Nanobody mutations against a Flavobacteriales DUF177 domain-containing protein

Target, the DUF177 domain-containing protein: MSNRFQITDYDIVFSGLKEGEHNYIFNIRDTFLKNFSFNELKNVDIKVNSTFTKKNSLMKLNLKGKGSYKLTCDISNEEFSYKVNSELNYVIKFGENYNDDNDQYVIIPRNSYKFNVAKSIYEMIVLSIPQKRLHPGVIDGSLNSKTMKILNQLSPGSKKTLTDPRWNKLKDYL

Starting nanobody (VHH): QVQLVETGGGLVQPGGSLRLSCTASGFPFGISLSTWYRQAPGKQRELVAVIDQSGTIPNYTDSVRGRFTISRDNTKNMVYLQMNSLKPEDTAVYYCNVQGTSSWGQGTQVTVSS

Predicted complex (target, then binder):
């Protein structure tokens, strides 16, 4: 079974489709992101359900990404699985290059026969990555790690330890 | 056809700042994600920053996080990249892009050298 990334696997060929809804599934793994030279995530497992709706003069595209990838906690340094639920919607019209009155439309040339979604999926995944990466066990206090034990010893009642960078980092999150 | 125009590049010393601007003819930025990519000599074009349609949710690659800020002004149809604390490793041609197009502009050269 080949795991090679091929950009054409992400083409939606709409010429020849009947009007109505058409569904596509894209399974996103680490190899997909490596093709974009993006190595910041581990164990990527995202299913993208795409609904492409063809109408006479326009097309609609919905991309729904659900799954997970592994992140490292900014405070405890523990790895954790982060659940992702992302969505993009837009409308595609045939037309000329300029249309300043249609805020919700992507314009493609009249002779187009396909729409490739790979870059859109990639950018949606990058946007989904949380800026503050916090293990759920840090939030609810269930994580029993060396780092959390140290942070608990630095509780607000200790003047000697209030300048510890790890304590300041946790305070920024809270 | 979408035409993307990047401006604001230049030669700066390490630790300096630049602000890049992007305009697009024939495409309103407010309908899609907007991005900045860069390409250093001999390297593949790589994503630097992404921002949602409203300009409220940005994200960045780890190599630039905390130093670069992407923003957009949909009323002016502009996308920006504020680059602070520049390093020699940031030397590249910078490109803006929008969802739904495979077209690229000429880009704007950023060179960070002492």
């Amino acid at each position: 079974m080949s795991n090679r990334f091929q950009i054409t696997d992400y083409d939606i060929v709409f010429s020849g489709l009947k009007e109505g809804e058409h569904n596509y599934i894209f399974n996103i793994r680490d190899t997909f992101l490596k093709n974009f030279s993006f190595n910041e995530l581990k164990n990527v497992d995202i299913k993208v359900n795409s609904t492409f709706t063809k109408k006479n003069s326009l097309m609609k595209l919905n991309l729904k990404g659900k799954g997970s990838y592994k992140l490292t906690c900014d405070i405890s340094n523990e790895e954790f699985s982060y659940k992702v639920n992302s969505e993009l919607n837009y409308v595609i019209k045939f037309g000329e290059n300029y249309n300043d009155d249609n805020d919700q439309y992507v314009i493609i040339p009249r002779n187009s026969y396909k729409f490739n979604v790979a870059k859109s999926i990639y950018e949606m995944i990058v946007l989904s990555i949380p800026q503050k990466r916090l293990h759920p066990g840090v939030i609810d206090g269930s994580l029993n790690s060396k780092t959390m034990k140290i942070l608990n010893q630095l509780s607000p009642g200790s003047k000697k330890t209030l300048t510890d960078p790890r304590w300041n980092k946790l305070k920024d999150y809270l | 056809q979408v035409q993307l125009v990047e401006t604001g590049g230049g030669l700066v010393q390490p630790g300096g700042s630049l602000r890049l601007s992007c305009t697009a003819s024939g495409f309103p930025f407010g309908i899609s994600l907007s991005t900045w990519y860069r390409q250093a000599p001999g390297k593949q074009r790589e994503l630097v920053a992404v921002i949602d349609q409203s300009g409220t949710i940005p994200n960045y690659t780890d190599s630039v996080r905390g130093r670069f800020t992407i923003s957009r002004d949909n009323t002016k149809n502009m996308v920006y990249l504020q680059m602070n604390s520049l390093k020699p490793e940031d030397t590249a041609v910078y490109y803006c892009n929008v969802q739904g197009t495979s077209s690229w502009g000429q880009g704007t050269q950023v060179t960070v050298s002492s």

The site centres on a target helix carrying charged Lys119 and Glu123, polar Ser120, and the larger nonpolar surfaces of Tyr122, Val126 and Leu127. Strand residues Leu88, Tyr90 and Val106 lie alongside, and several loops complete the site. The nanobody meets it with all three CDRs and part of its framework. Numbering is sequential along each chain, with no antibody scheme. Every structure and binding effect here is a prediction, and nothing has been measured.

Each variant carries a nanobody mutation and is compared with the baseline, the best design up to that point.

1. Leu33Lys, in CDR1, is predicted to be severely damaging. Leucine rests against the target's Leu88 and Glu123, whereas the lysine variant has no reliable bound arrangement. A nearby glutamate makes lysine look attractive, but partly burying a charge beside Leu88 probably costs more than any pairing repays. Leu33 stays.

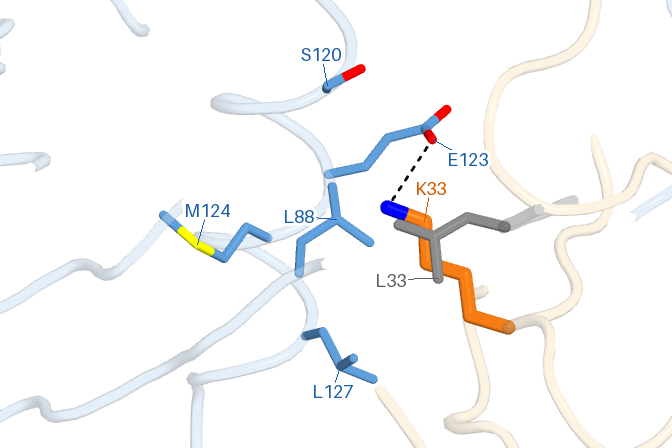
Leu33Lys, with the old side chain gray, the new one orange, and target residues including Leu88 and Glu123 blue. Only one of the repeated predictions is pictured each time, with dashes for its possible hydrogen bonds; the text goes by what most predictions agree on, which may be fewer bonds.

2. Asn59Asp, in CDR2, is far less likely to bind, by the model. Asparagine hydrogen-bonds to the target backbone at Val126 and Ile129 and leans on Leu127. With aspartate, the complex becomes uncertain. The likely problem is that aspartate, though similar in shape, cannot donate hydrogen bonds to backbone carbonyls. Asn59 is kept.

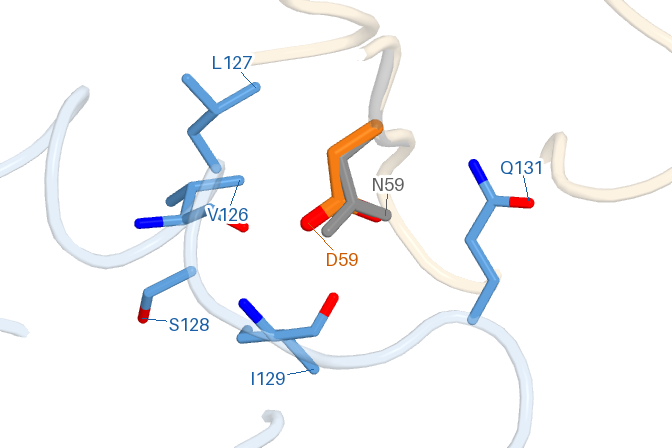
Asn59Asp laid onto the baseline pose, with target Val126, Leu127 and Ile129.

3. Asp52Ser, also in CDR2, scores far below the baseline and is dropped. Aspartate only grazes the target's Leu127, yet the serine variant cannot be placed with confidence. So slight a contact does not explain the loss.

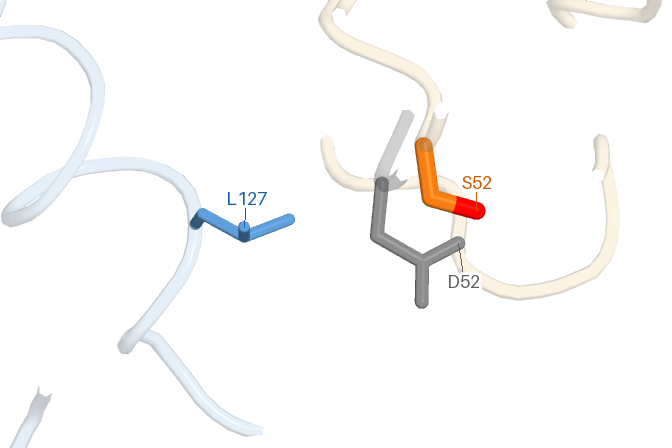
Asp52Ser beside target Leu127.

4. Ile31Tyr, in CDR1, is predicted to improve binding and becomes the baseline. Isoleucine lies along the target from Asp103 to Val106, while tyrosine contacts just Asp103 and Gln104. The gain thus comes with a narrower footprint. Perhaps this polar loop prefers a neighbour with a polar group to a pure hydrocarbon.

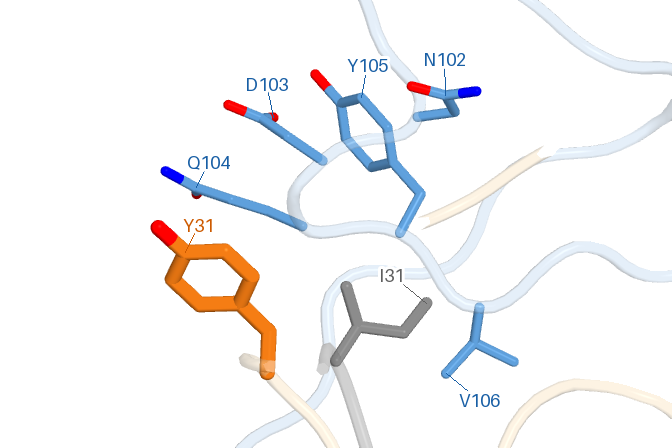
Ile31Tyr with target Asp103, Gln104, Tyr105 and Val106.

5. Gln99Arg, in CDR3, is expected to give a much weaker binder. Glutamine sits against the target's Tyr90 and hydrogen-bonds to Ser120, but arginine leaves no convincing complex. It may be too long for this space between strand and helix, or its charge may be unwelcome near target Lys119. The baseline stands.

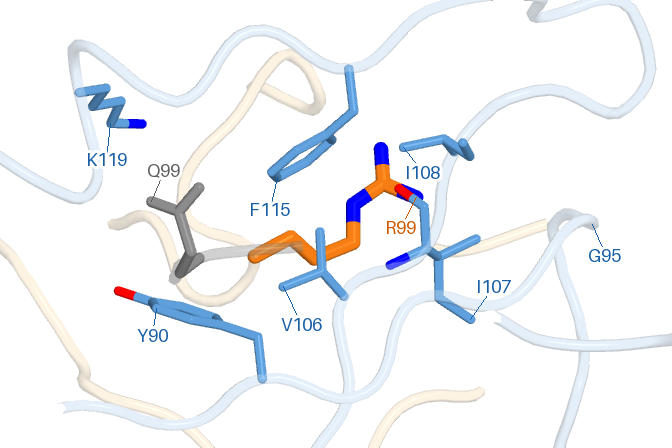
Gln99Arg among target Tyr90, Val106, Phe115 and Lys119.

6. Gln99Asn is predicted to be advantageous and is carried forward. Asparagine keeps glutamine's contact with target Tyr90 and its hydrogen bond to Ser120, adding hydrogen bonds to Tyr90 and Glu123 and packing against Ser120. Removing a methylene seems to place the same amide better among these polar groups.

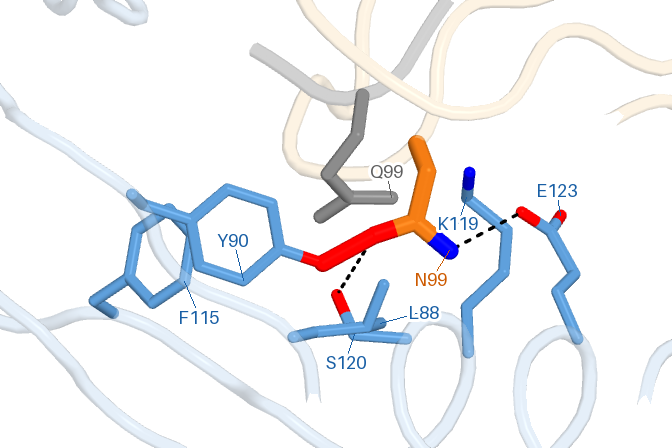
Gln99Asn with target Tyr90, Ser120 and Glu123.

7. Gly100Ile, next along CDR3, scores above the baseline and replaces it. Glycine only brushes the target's Tyr90, Val106, Phe115 and Ser120, whereas isoleucine settles against Tyr90 and Val106. Elsewhere, nanobody Gln53 gains a hydrogen bond to the backbone of target Asn89. Nanobody Tyr37 loses its packing against Glu123, and Asn99 its hydrogen bond to Ser120. Covering the hydrophobic patch plausibly helps outweigh those losses.

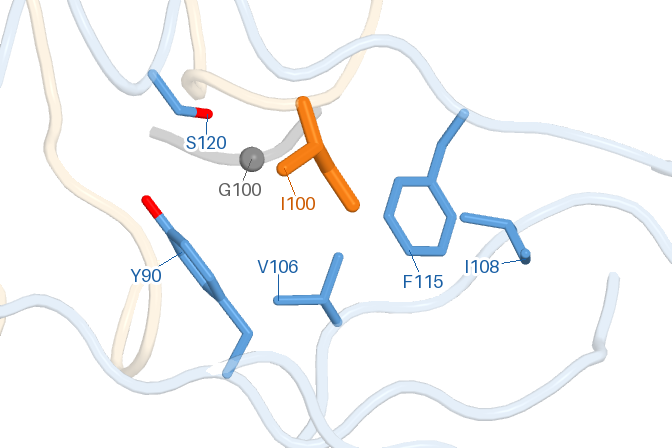
Gly100Ile with target Tyr90, Val106, Phe115 and Ser120.

8. Leu33Phe is predicted to impair binding, so leucine remains. The ring keeps leucine's contacts with target Leu88 and Glu123 and also reaches Met124 and Leu127. Touching more of the target need not mean fitting it better: a bulky, rigid ring may crowd the helix.

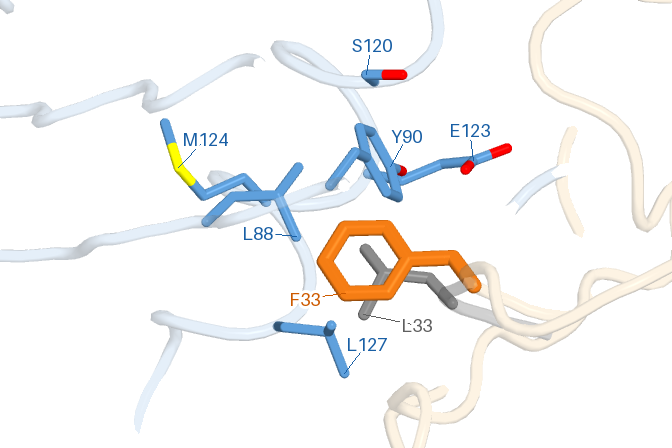
Leu33Phe among target Leu88, Glu123, Met124 and Leu127.

9. Tyr31Ser is predicted to be tolerated, scoring about level with the baseline, which keeps tyrosine. At this stage tyrosine rests only on target Gln104. Serine holds that contact and adds a hydrogen bond to the Gln104 backbone. The aromatic ring therefore looks dispensable when a small polar side chain takes over.

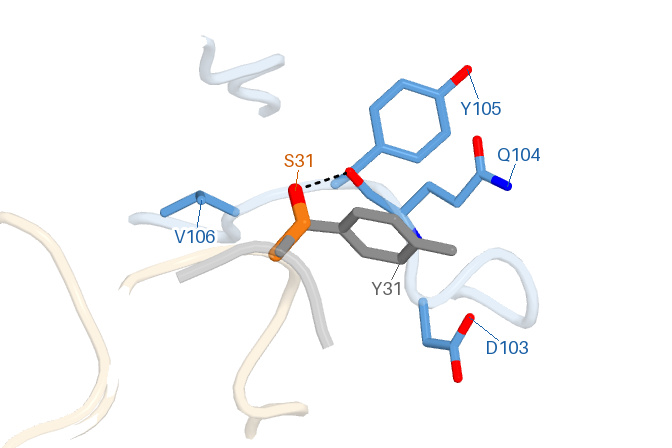
Tyr31Ser beside target Asp103, Gln104 and Tyr105.

10. With Asp52Pro, the model finds the nanobody much less likely to bind, and the mutation is discarded. Aspartate's faint contact with target Leu127 gives way to an uncertain complex. Proline could distort CDR2, but the contacts offer no explanation.

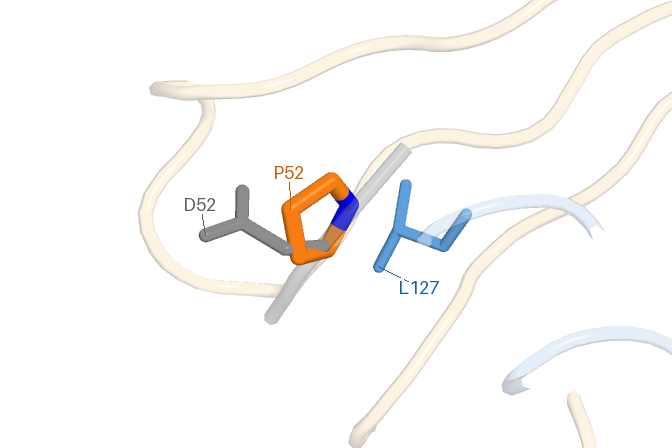
Asp52Pro laid onto the baseline pose, near target Leu127.

11. Asn97Asp, at the start of CDR3, is predicted to impair binding severely. Asparagine hydrogen-bonds to target Lys119. Aspartate might seem set up for a salt bridge there, yet no dependable binding mode emerges. Target Glu123 is also close, so repulsion or the cost of burying a carboxylate may dominate. Asn97 stays.

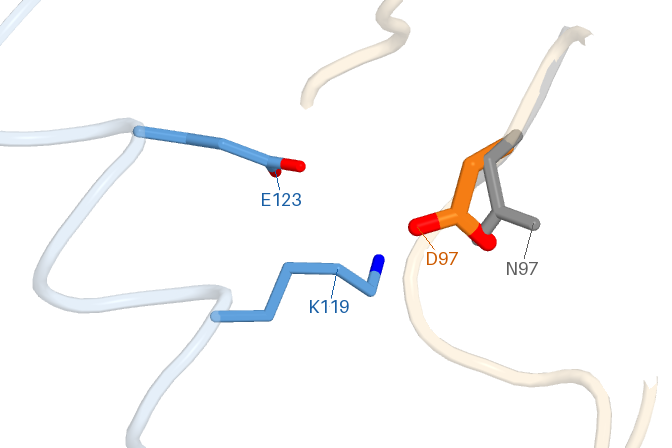
Asn97Asp overlaid on the baseline pose, with target Lys119 and Glu123.

12. Ile100Lys scores far below the baseline and is not adopted. Lysine still lies against target Tyr90 and forms a salt bridge with Glu123, but it gives up isoleucine's contact with Val106. Nanobody Asn97 also loses its hydrogen bond to target Lys119. The salt bridge apparently cannot pay for these losses and for stripping water from the charge.

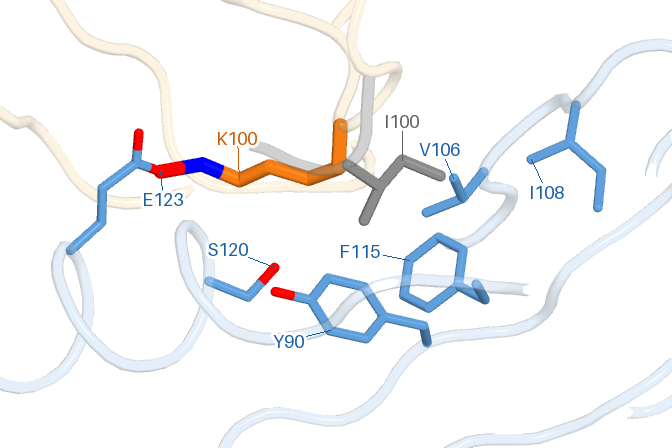
Ile100Lys with target Tyr90, Val106 and Glu123.

13. A far weaker binder is expected from Asp52Lys, so aspartate is retained. The original side chain scarcely reaches target Leu127, and the charge-reversed variant has no trustworthy placement. Since serine and proline fare similarly, Asp52 may support the shape of CDR2 or the local charge balance, though the contacts establish neither.

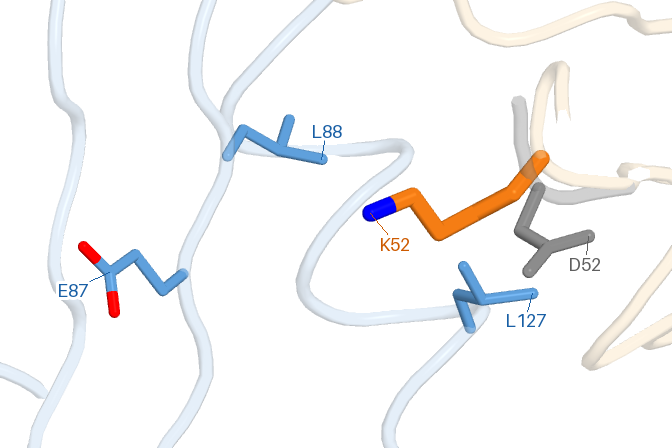
Asp52Lys laid onto the baseline pose, with target Glu87, Leu88 and Leu127.

14. Ile100Ser leaves predicted binding about unchanged, and the baseline keeps isoleucine. Serine trades packing against target Tyr90 and Val106 for hydrogen bonds to Tyr90, Ser120 and Glu123, plus close contact with Ser120. Nanobody Ser32, Tyr37 and Asn99 gain packing against target Tyr90, Glu123 and Val106 respectively, while Gln53 loses its bond to the Asn89 backbone. A neutral polar network seems able to stand in for hydrophobic contact here.

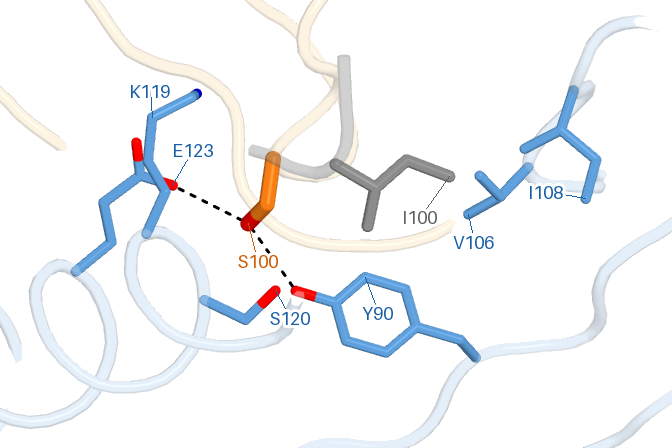
Ile100Ser with target Tyr90, Val106, Ser120 and Glu123.

15. Pro58Tyr, in CDR2, is predicted to be highly damaging and is left out. Proline's backbone hydrogen-bonds to target Gln131, while the tyrosine variant yields no well-defined complex. Tyrosine has the same backbone carbonyl, so the cause may be its bulk or a loss of rigidity next to nanobody Asn59.

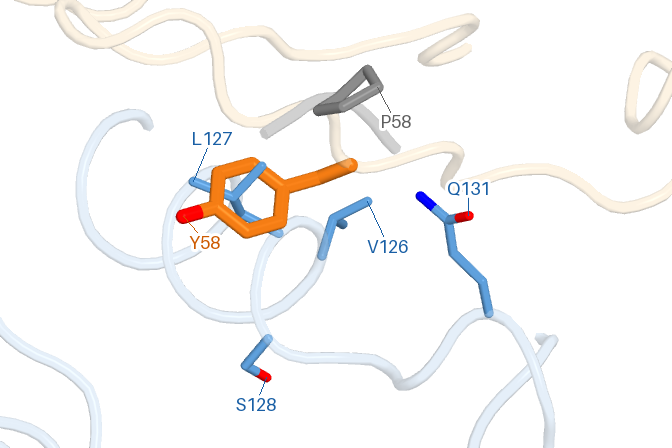
Pro58Tyr overlaid on the baseline pose, with target Val126, Leu127 and Gln131.

The best design overall combines Ile31Tyr, Gln99Asn and Gly100Ile. It is expected to be a much stronger binder than the starting nanobody, and its interface is modelled with confidence.

Final nanobody: QVQLVETGGGLVQPGGSLRLSCTASGFPFGYSLSTWYRQAPGKQRELVAVIDQSGTIPNYTDSVRGRFTISRDNTKNMVYLQMNSLKPEDTAVYYCNVNITSSWGQGTQVTVSS

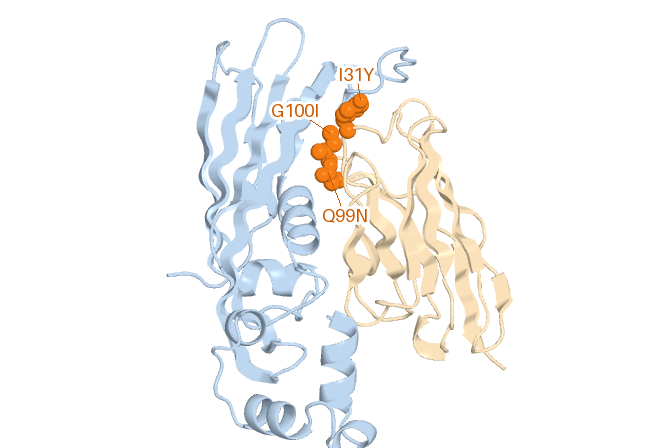
The final complex, with the target pale blue, the nanobody pale orange, and the side chains from Ile31Tyr, Gln99Asn and Gly100Ile as orange spheres.

For this target, the predictions favor neutral, well-sized side chains facing the helix and its neighbouring strands. On the nanobody, that means leucine at 33 and asparagine at 59 and 97. Asparagine is also preferred at 99, although it is not among the main contacts in the final complex. Position 100 accepts either isoleucine for packing or serine for hydrogen bonding, and position 31 does about equally well with tyrosine or serine. Asp52 and Pro58 are worth keeping, possibly for loop shape.

The framework also carries part of the modelled interface. Its Tyr37 hydrogen-bonds to target Glu123, its Leu47 covers Tyr122 and Val126, and its Asp62 pairs with Arg133, though none of these positions is varied here.

Above all, the predictions argue against new charges at nanobody positions 33, 59, 97, 99 and 100, even where target Lys119 or Glu123 offers an apparent partner. They also disfavor replacing Asp52 or putting a bulky aromatic ring at 33 or 58.